# Nanobody variants against citrate lyase acyl carrier protein

The target is citrate lyase acyl carrier protein, the subunit that holds acyl intermediates during citrate cleavage. Its binding site spans several beta strands, an adjacent helical surface and nearby loops.

Target sequence: MKIVKESLAGTFESSDLLVKVAPADGKLTVVINSEVIKQFGHQIKQVVNDTLKELGVQEGTIIVDDKGALDCVIRARVQSAVLRATDGQQIEWEKL

Starting nanobody (VHH): QVQLQESGGGLVQPGSSLRLSCAASGFTFRDYAMHWVRQAPGKGPEWVSIIIAGSGLINYATSVKGRFSISRDNPSKTLYLQMNSLRPEDSAVYYCARNDQEVVLVGDGFVEVDYRGQGTQVTVSS

Predicted structure:
């Protein structure tokens, strides 16, 4: 998928996260700010990277503000932010 | 060689404002996300803010949100931090920093950066 506009998903609430995405030329940049970075930073990084890979995102800026969300919530918010940032014509059923 | 030079620090009273500058050289400044990081004596590094290349998306640590403003000027290869409503707990050495990594982890006491300058001292004292 290609990020073609800015979007966001999620909330600032405890056990949730806010994901912001924006287009970027020829580079993927991911910033993960987390309240639990020391304990779970590696796990959060893996979930975000795996989700972006499954969506086929190779370019863009993704900013994650995590307040202790479960892996499944992290995945859902990243998916939602990316899908909202596409034209909707790029949804692939076999990847969902 | 990558060089980052911070300036603009000083001794100020609580409630004051300061504007920090960081002059960058030795790399294509506009292609890199840039950070501000601070470190108080006896504490670990604290991430303050990031401004992304290209999109210009900005994020702040909760402790400074609403008081600090990051900006950049790509033609002059300069990064800025406008600090308003300064408090004694903002006292630290402030560093500008660059990261080459695609994924950057930040948080309390943990900041992944590959280059930073020598820093500029900010002291907020009543």
């Amino acid at each position: 998928m290609k990020i073609v506009k800015e979007s966001l998903a999620g909330t600032f609430e405890s056990s949730d996260l806010l994901v912001k995405v924006a287009p970027a030329d020829g580079k993927l940049t991911v910033v993960i700010n987390s309240e639990v970075i020391k304990q779970f930073g590696h796990q959060i990084k893996q979930v975000v990277n795996d989700t972006l890979k499954e969506l086929g995102v190779q370019e863009g800026t993704i900013i994650v503000d995590d307040k202790g969300a479960l892996d499944c919530v992290i995945r859902a918010r990243v998916q939602s932010a990316v899908l909202r940032a596409t034209d909707g014509q790029q949804i692939e059923w076999e990847k969902l | 060689q990558v060089q980052l030079q911070e300036s603009g620090g000083g001794l100020v009273q609580p409630g004051s404002s300061l504007r920090l500058s960081c002059a960058a050289s030795g790399f294509t400044f506009r292609d890199y996300a840039m950070h501000w990081v601070r470190q108080a004596p006896g504490k670990g590094p604290e991430w303050v803010s990031i401004i992304i290349a290209g999109s210009g998306l900005i994020n702040y640590a909760t402790s400074v949100k609403g008081r600090f403003s990051i900006s950049r000027d790509n033609p002059s290869k300069t990064l800025y931090l406008q600090m308003n409503s300064l408090r004694p707990e903002d006292s630290a050495v402030y560093y500008c920093a660059r990261n080459d990594q695609e994924v950057v982890l930040v948080g309390d006491g943990f900041v992944e950066v590959d280059y930073r300058g020598q820093g500029t001292q900010v002291t907020v004292s009543s």

Residues are numbered sequentially along each chain, without an antibody scheme. All structures and binding effects here are computed, and none has been tested experimentally.

At the start, binder CDR3 residues E102, V104 and V106 form backbone hydrogen bonds along target V30, I32 and S34, while CDR2 rests against the strands. Each variant is compared with the parent sequence, the best design so far.

## 1. V103W

Q: Should I prioritize V103W when choosing which binders to make?

A: Yes; predicted binding rises sharply. In CDR3, valine touches target V30 and K45, whereas tryptophan also reaches I32, V48 and N49. Its broad ring probably fills the space between strand and helix. Elsewhere, binder S55 gains a hydrogen bond to target T61, while binder I50 and L105 lose contact with target V31 and K45, respectively. V103W is carried forward.

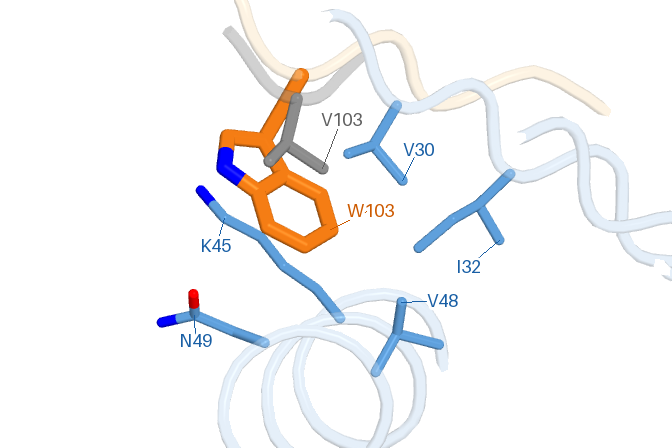
V103W beside target V30, I32, K45, V48 and N49, with the old side chain gray, the new one orange and target residues blue. Each close-up shows one of several predicted models, with close polar atoms joined by dashes; the text counts only contacts that most of the models share.

## 2. S55D and G109R

Q: How is binding affected by S55D with G109R?

A: Negatively, in the model. Aspartate keeps the CDR2 hydrogen bond to target T61, and CDR3 position 109 only grazes target K38 before and after. These contacts do not explain the decline.

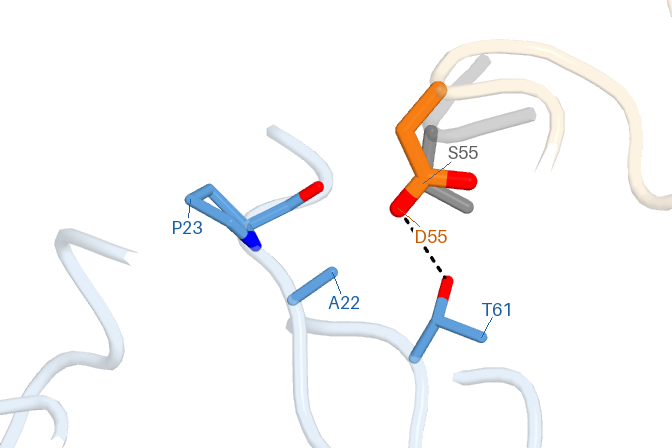
S55D with target A22, P23 and T61.

## 3. S55V

Q: Is binding preserved, improved or reduced following S55V?

A: Greatly reduced, by prediction. Valine lacks serine's hydroxyl and loses the hydrogen bond to target T61. Binder W47, I52 and L57 also lose contact with target N33, T61 and K20, respectively, suggesting that serine helps seat this face of the nanobody.

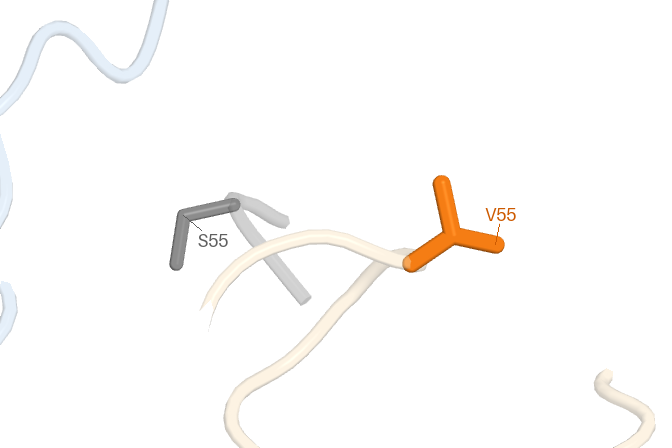
S55V, with the old binder overlaid on the new pose and no target residue near enough to draw.

## 4. I58G and W103Q

Q: Where does the I58G and W103Q variant land relative to the parent sequence?

A: Far below it in predicted binding. Glutamine hydrogen-bonds to target N49 but gives up tryptophan's contacts with I32 and V48. In CDR2, position 58 loses its backbone hydrogen bond to target K20. Reduced nonpolar packing and glycine's flexibility may both contribute.

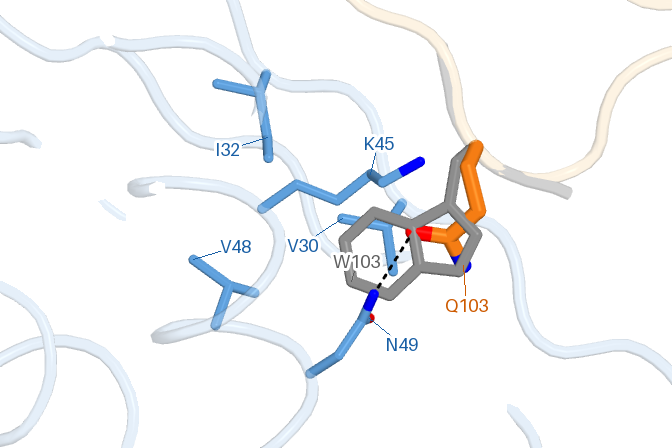
W103Q with target V30, I32, K45, V48 and N49.

## 5. I52H and V104K

Q: What is the binding consequence of I52H with V104K?

A: Much weaker predicted binding. In the parent sequence, CDR2's I52 touches target T29 and T61, and binder V104 lies against target V31. The variant cannot be placed reliably, so its contacts are unknown. These packed positions may tolerate polar or charged groups poorly.

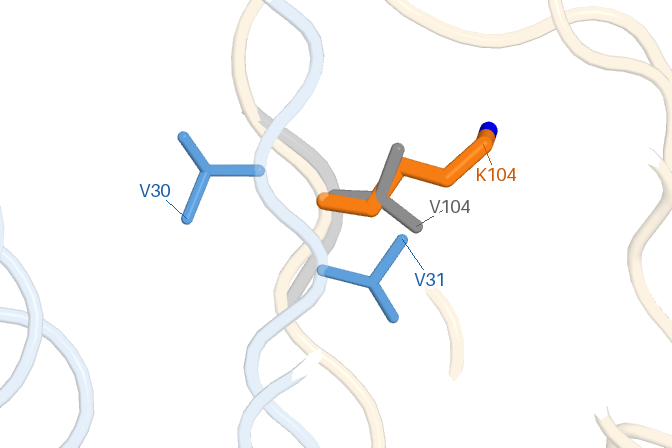
V104K with target V30 and V31.

## 6. A53L and D108Y

Q: Should I prioritize A53L with D108Y?

A: No; expected binding falls. CDR2 position 53 has no lasting target contact either way, and tyrosine in CDR3, like aspartate, only skims the surface around target S34 and K38. Binder I52 gains contact with target I63, but binder S55 loses its bond to target T61, a possible indirect cost.

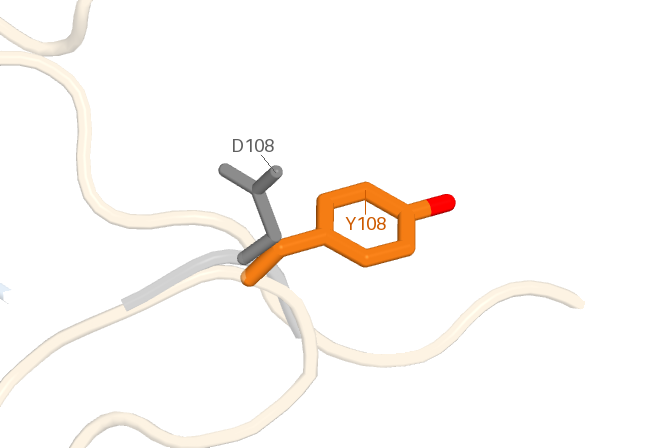
D108Y, with no target residue close enough to show.

## 7. W103G

Q: How is binding affected by W103G?

A: Very negatively, by prediction. Glycine removes the ring that spans target V30, I32, K45, V48 and N49, and no dependable binding arrangement emerges. This single edit supports reading tryptophan as an anchor, though added loop flexibility could also matter.

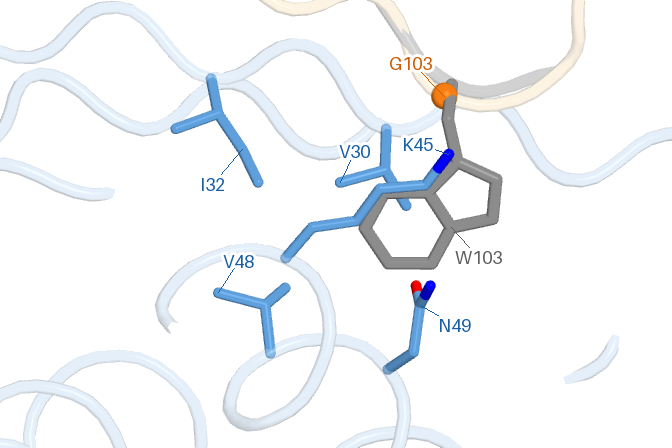
W103G with target V30, I32, K45, V48 and N49.

## 8. E102M and V104M

Q: Is binding preserved, improved or reduced following E102M with V104M?

A: Reduced, in the model. The methionines retain the backbone pairing with target V30 and I32 and the packing against L28 and V31. The contacts leave the drop unexplained.

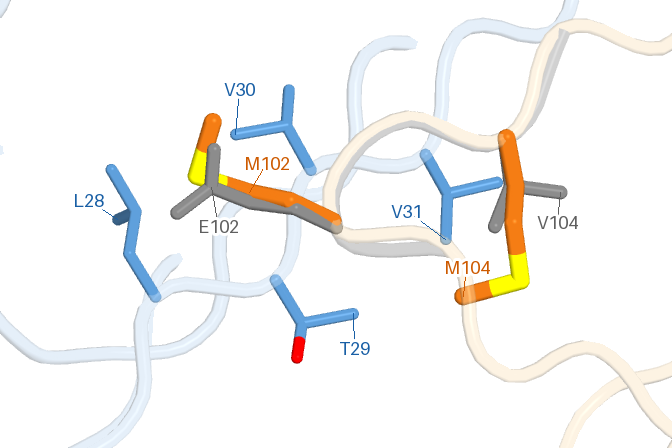
V104M and E102M with target L28, T29, V30 and V31.

## 9. E102L and V106T

Q: Where does the E102L and V106T variant land relative to the parent sequence?

A: Far below it in computed binding. The original residues sit at the ends of the paired CDR3 stretch, against target L28 and N33. The variant's placement is too uncertain to assign contacts. Removing a charge at one end, adding a hydroxyl at the other, or both could be responsible.

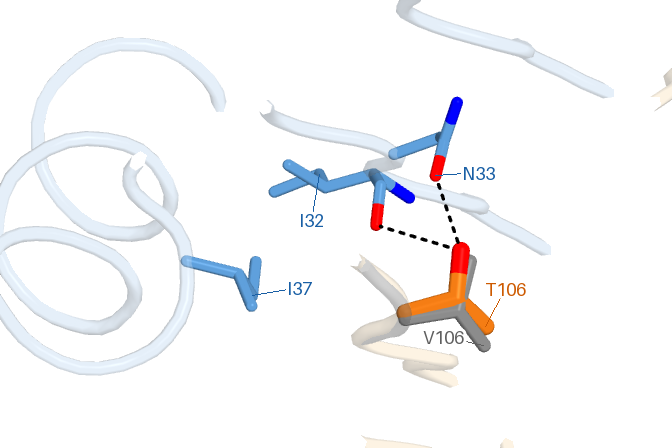
V106T with target I32, N33 and I37.

## 10. E102M and D108W

Q: What do E102M and D108W together mean for binding?

A: Reduced predicted binding. Methionine keeps glutamate's contact with target L28 and its backbone bond to V30. Aspartate brushes target S34 and K38, and tryptophan only K38. Losing negative charges near a lysine-bearing site might hurt, but the contacts offer no clear cause.

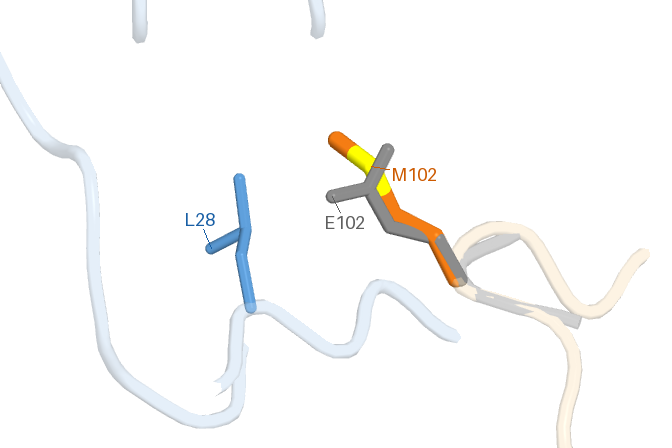
E102M with target L28.

## 11. V104I and D108P

Q: Should I prioritize V104I with D108P?

A: Yes; modeled binding rises. Isoleucine keeps valine's backbone bonds to target V30 and I32 and its contact with V31. Proline settles against target E35, where aspartate made only glancing contacts nearby. A larger strand-favoring side chain or a stiffer loop could help, but the effects are not separated. Both edits join the parent sequence.

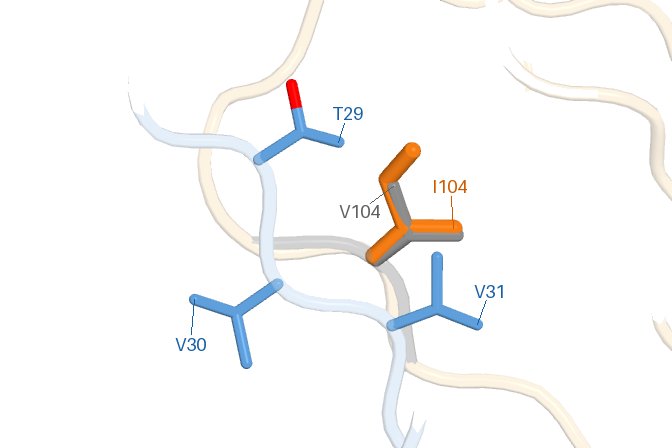
V104I with target T29, V30 and V31.

## 12. L57Y and G109L

Q: How is binding affected by L57Y with G109L?

A: Negatively, by prediction. CDR2's leucine touches target K20, V21, A22, T61 and I63, while tyrosine touches only V31 and I63. Binder S55 and N59 lose hydrogen bonds to target T61 and N33. Binder position 109 stays marginal, so disturbed CDR2 packing is a plausible, unproven cause.

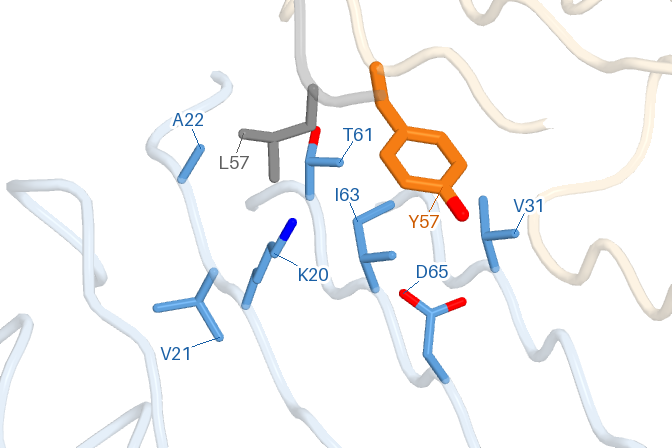
L57Y with target K20, V21, A22, V31, T61, I63 and D65.

## 13. I52V and F110Y

Q: Is binding preserved, improved or reduced following I52V with F110Y?

A: Improved, in the model. The smaller valine keeps target T29 and T61 but releases V31, which binder I50 now touches. In CDR3, tyrosine keeps phenylalanine's contact with target I37 and adds K38, where its hydroxyl may suit polar surroundings. The gain comes despite binder K65 nearing the similarly charged target K67. Neither edit can be credited alone, and both are carried forward.

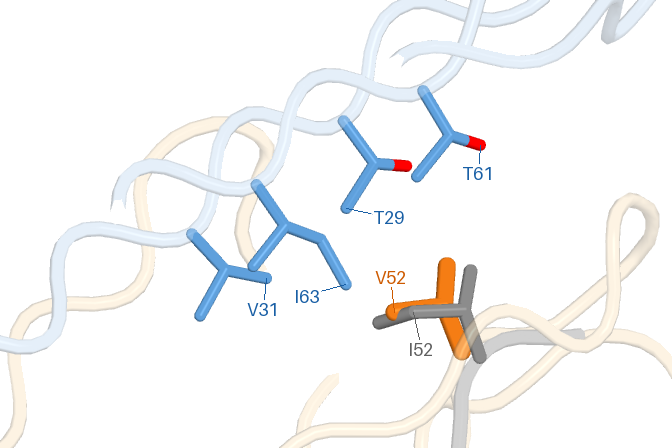
I52V with target T29, V31, T61 and I63.

## 14. V106M

Q: Where does V106M land relative to the parent sequence?

A: Below it in predicted binding. Methionine preserves the backbone bonds to target I32 and S34 and touches V31 as well as N33. However, binder N59 trades its hydrogen bond with target N33 for one with target K20. The longer side chain may crowd that area.

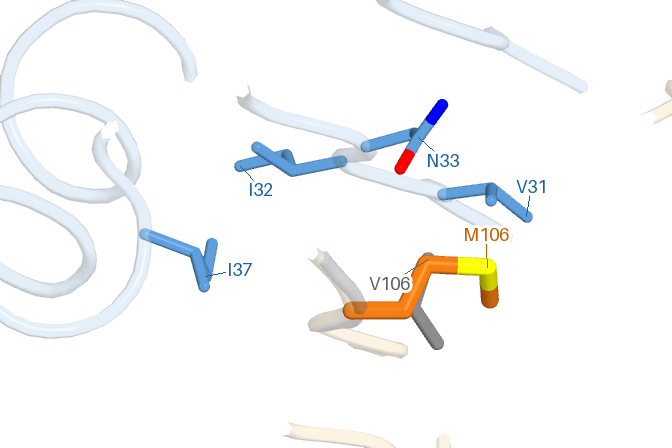
V106M with target V31, I32, N33 and I37.

## 15. L57F

Q: What is the binding consequence of L57F?

A: Greatly reduced predicted binding. Phenylalanine reaches target E6 but loses T61. Binder N59 and T62 lose hydrogen bonds to target N33 and K67, and the salt bridge from binder K65 to target D65 disappears. As with tyrosine, a rigid ring may shift neighboring residues off their partners.

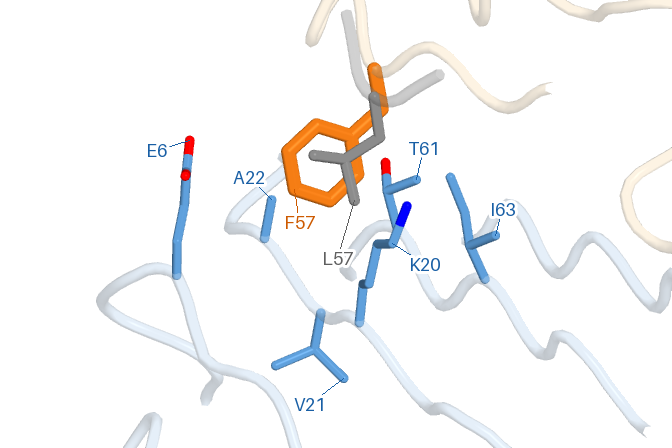
L57F with target E6, K20, V21, A22, T61 and I63.

## 16. V106F

Q: Should I prioritize V106F?

A: No; expected binding falls steeply. Like methionine, phenylalanine keeps the backbone pairing and adds target V31, while binder N59 loses its bond to target N33. Binder Y110 also parts from target K38. Rigid bulk seems harder to accommodate here than a flexible chain.

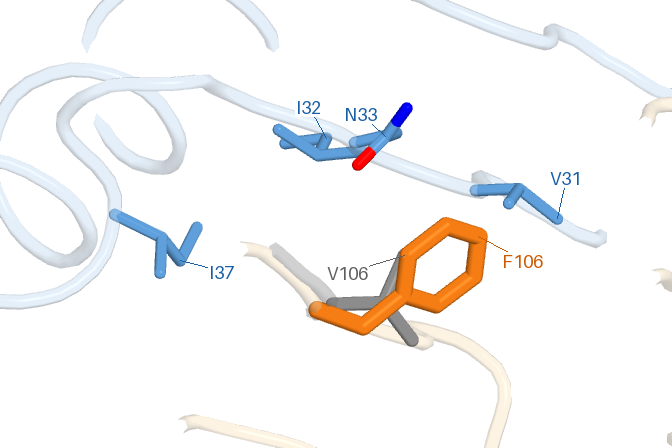
V106F with target V31, I32, N33 and I37.

## What this target wants from a binder

The best design overall is variant 13, which carries I52V, V103W, V104I, D108P and F110Y. Its predicted binding is far better than the start's, and its interface is modeled with confidence.

Final sequence: QVQLQESGGGLVQPGSSLRLSCAASGFTFRDYAMHWVRQAPGKGPEWVSIIVAGSGLINYATSVKGRFSISRDNPSKTLYLQMNSLRPEDSAVYYCARNDQEWILVGPGYVEVDYRGQGTQVTVSS

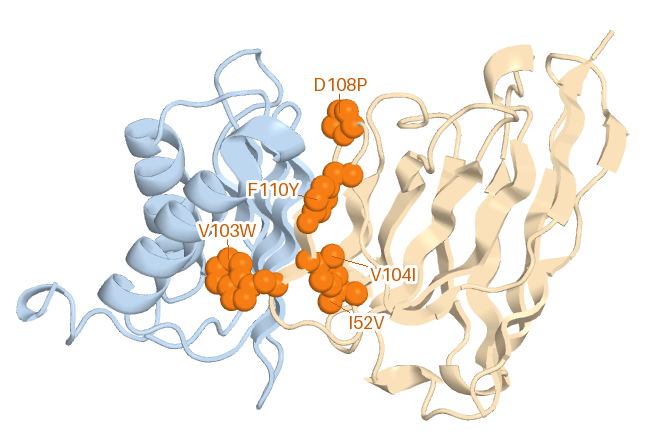
The final complex, with the target pale blue, the binder pale orange and side chains that differ from the start as orange spheres.

The predictions favor a CDR3 whose backbone pairs with target V30, I32 and S34, anchored by a large aromatic residue, binder W103, between strand and helix. Around that anchor they favor branched, nonpolar I104 and compact V106. Binder P108 and Y110 cover target E35, I37 and K38, although support for them, as for binder V52, I104 and keeping E102, comes only from paired edits.

In CDR2, the predictions favor a modest aliphatic residue at 52, serine at 55 to bond with target T61, leucine at 57, and N59 left free to bond with target N33 and D65.

They argue against small or polar replacements for binder W103, aromatic rings at 57, valine at 55 and extra bulk at 106. A larger side chain that gains a contact is a poor predicted trade when it costs the surrounding hydrogen bonds.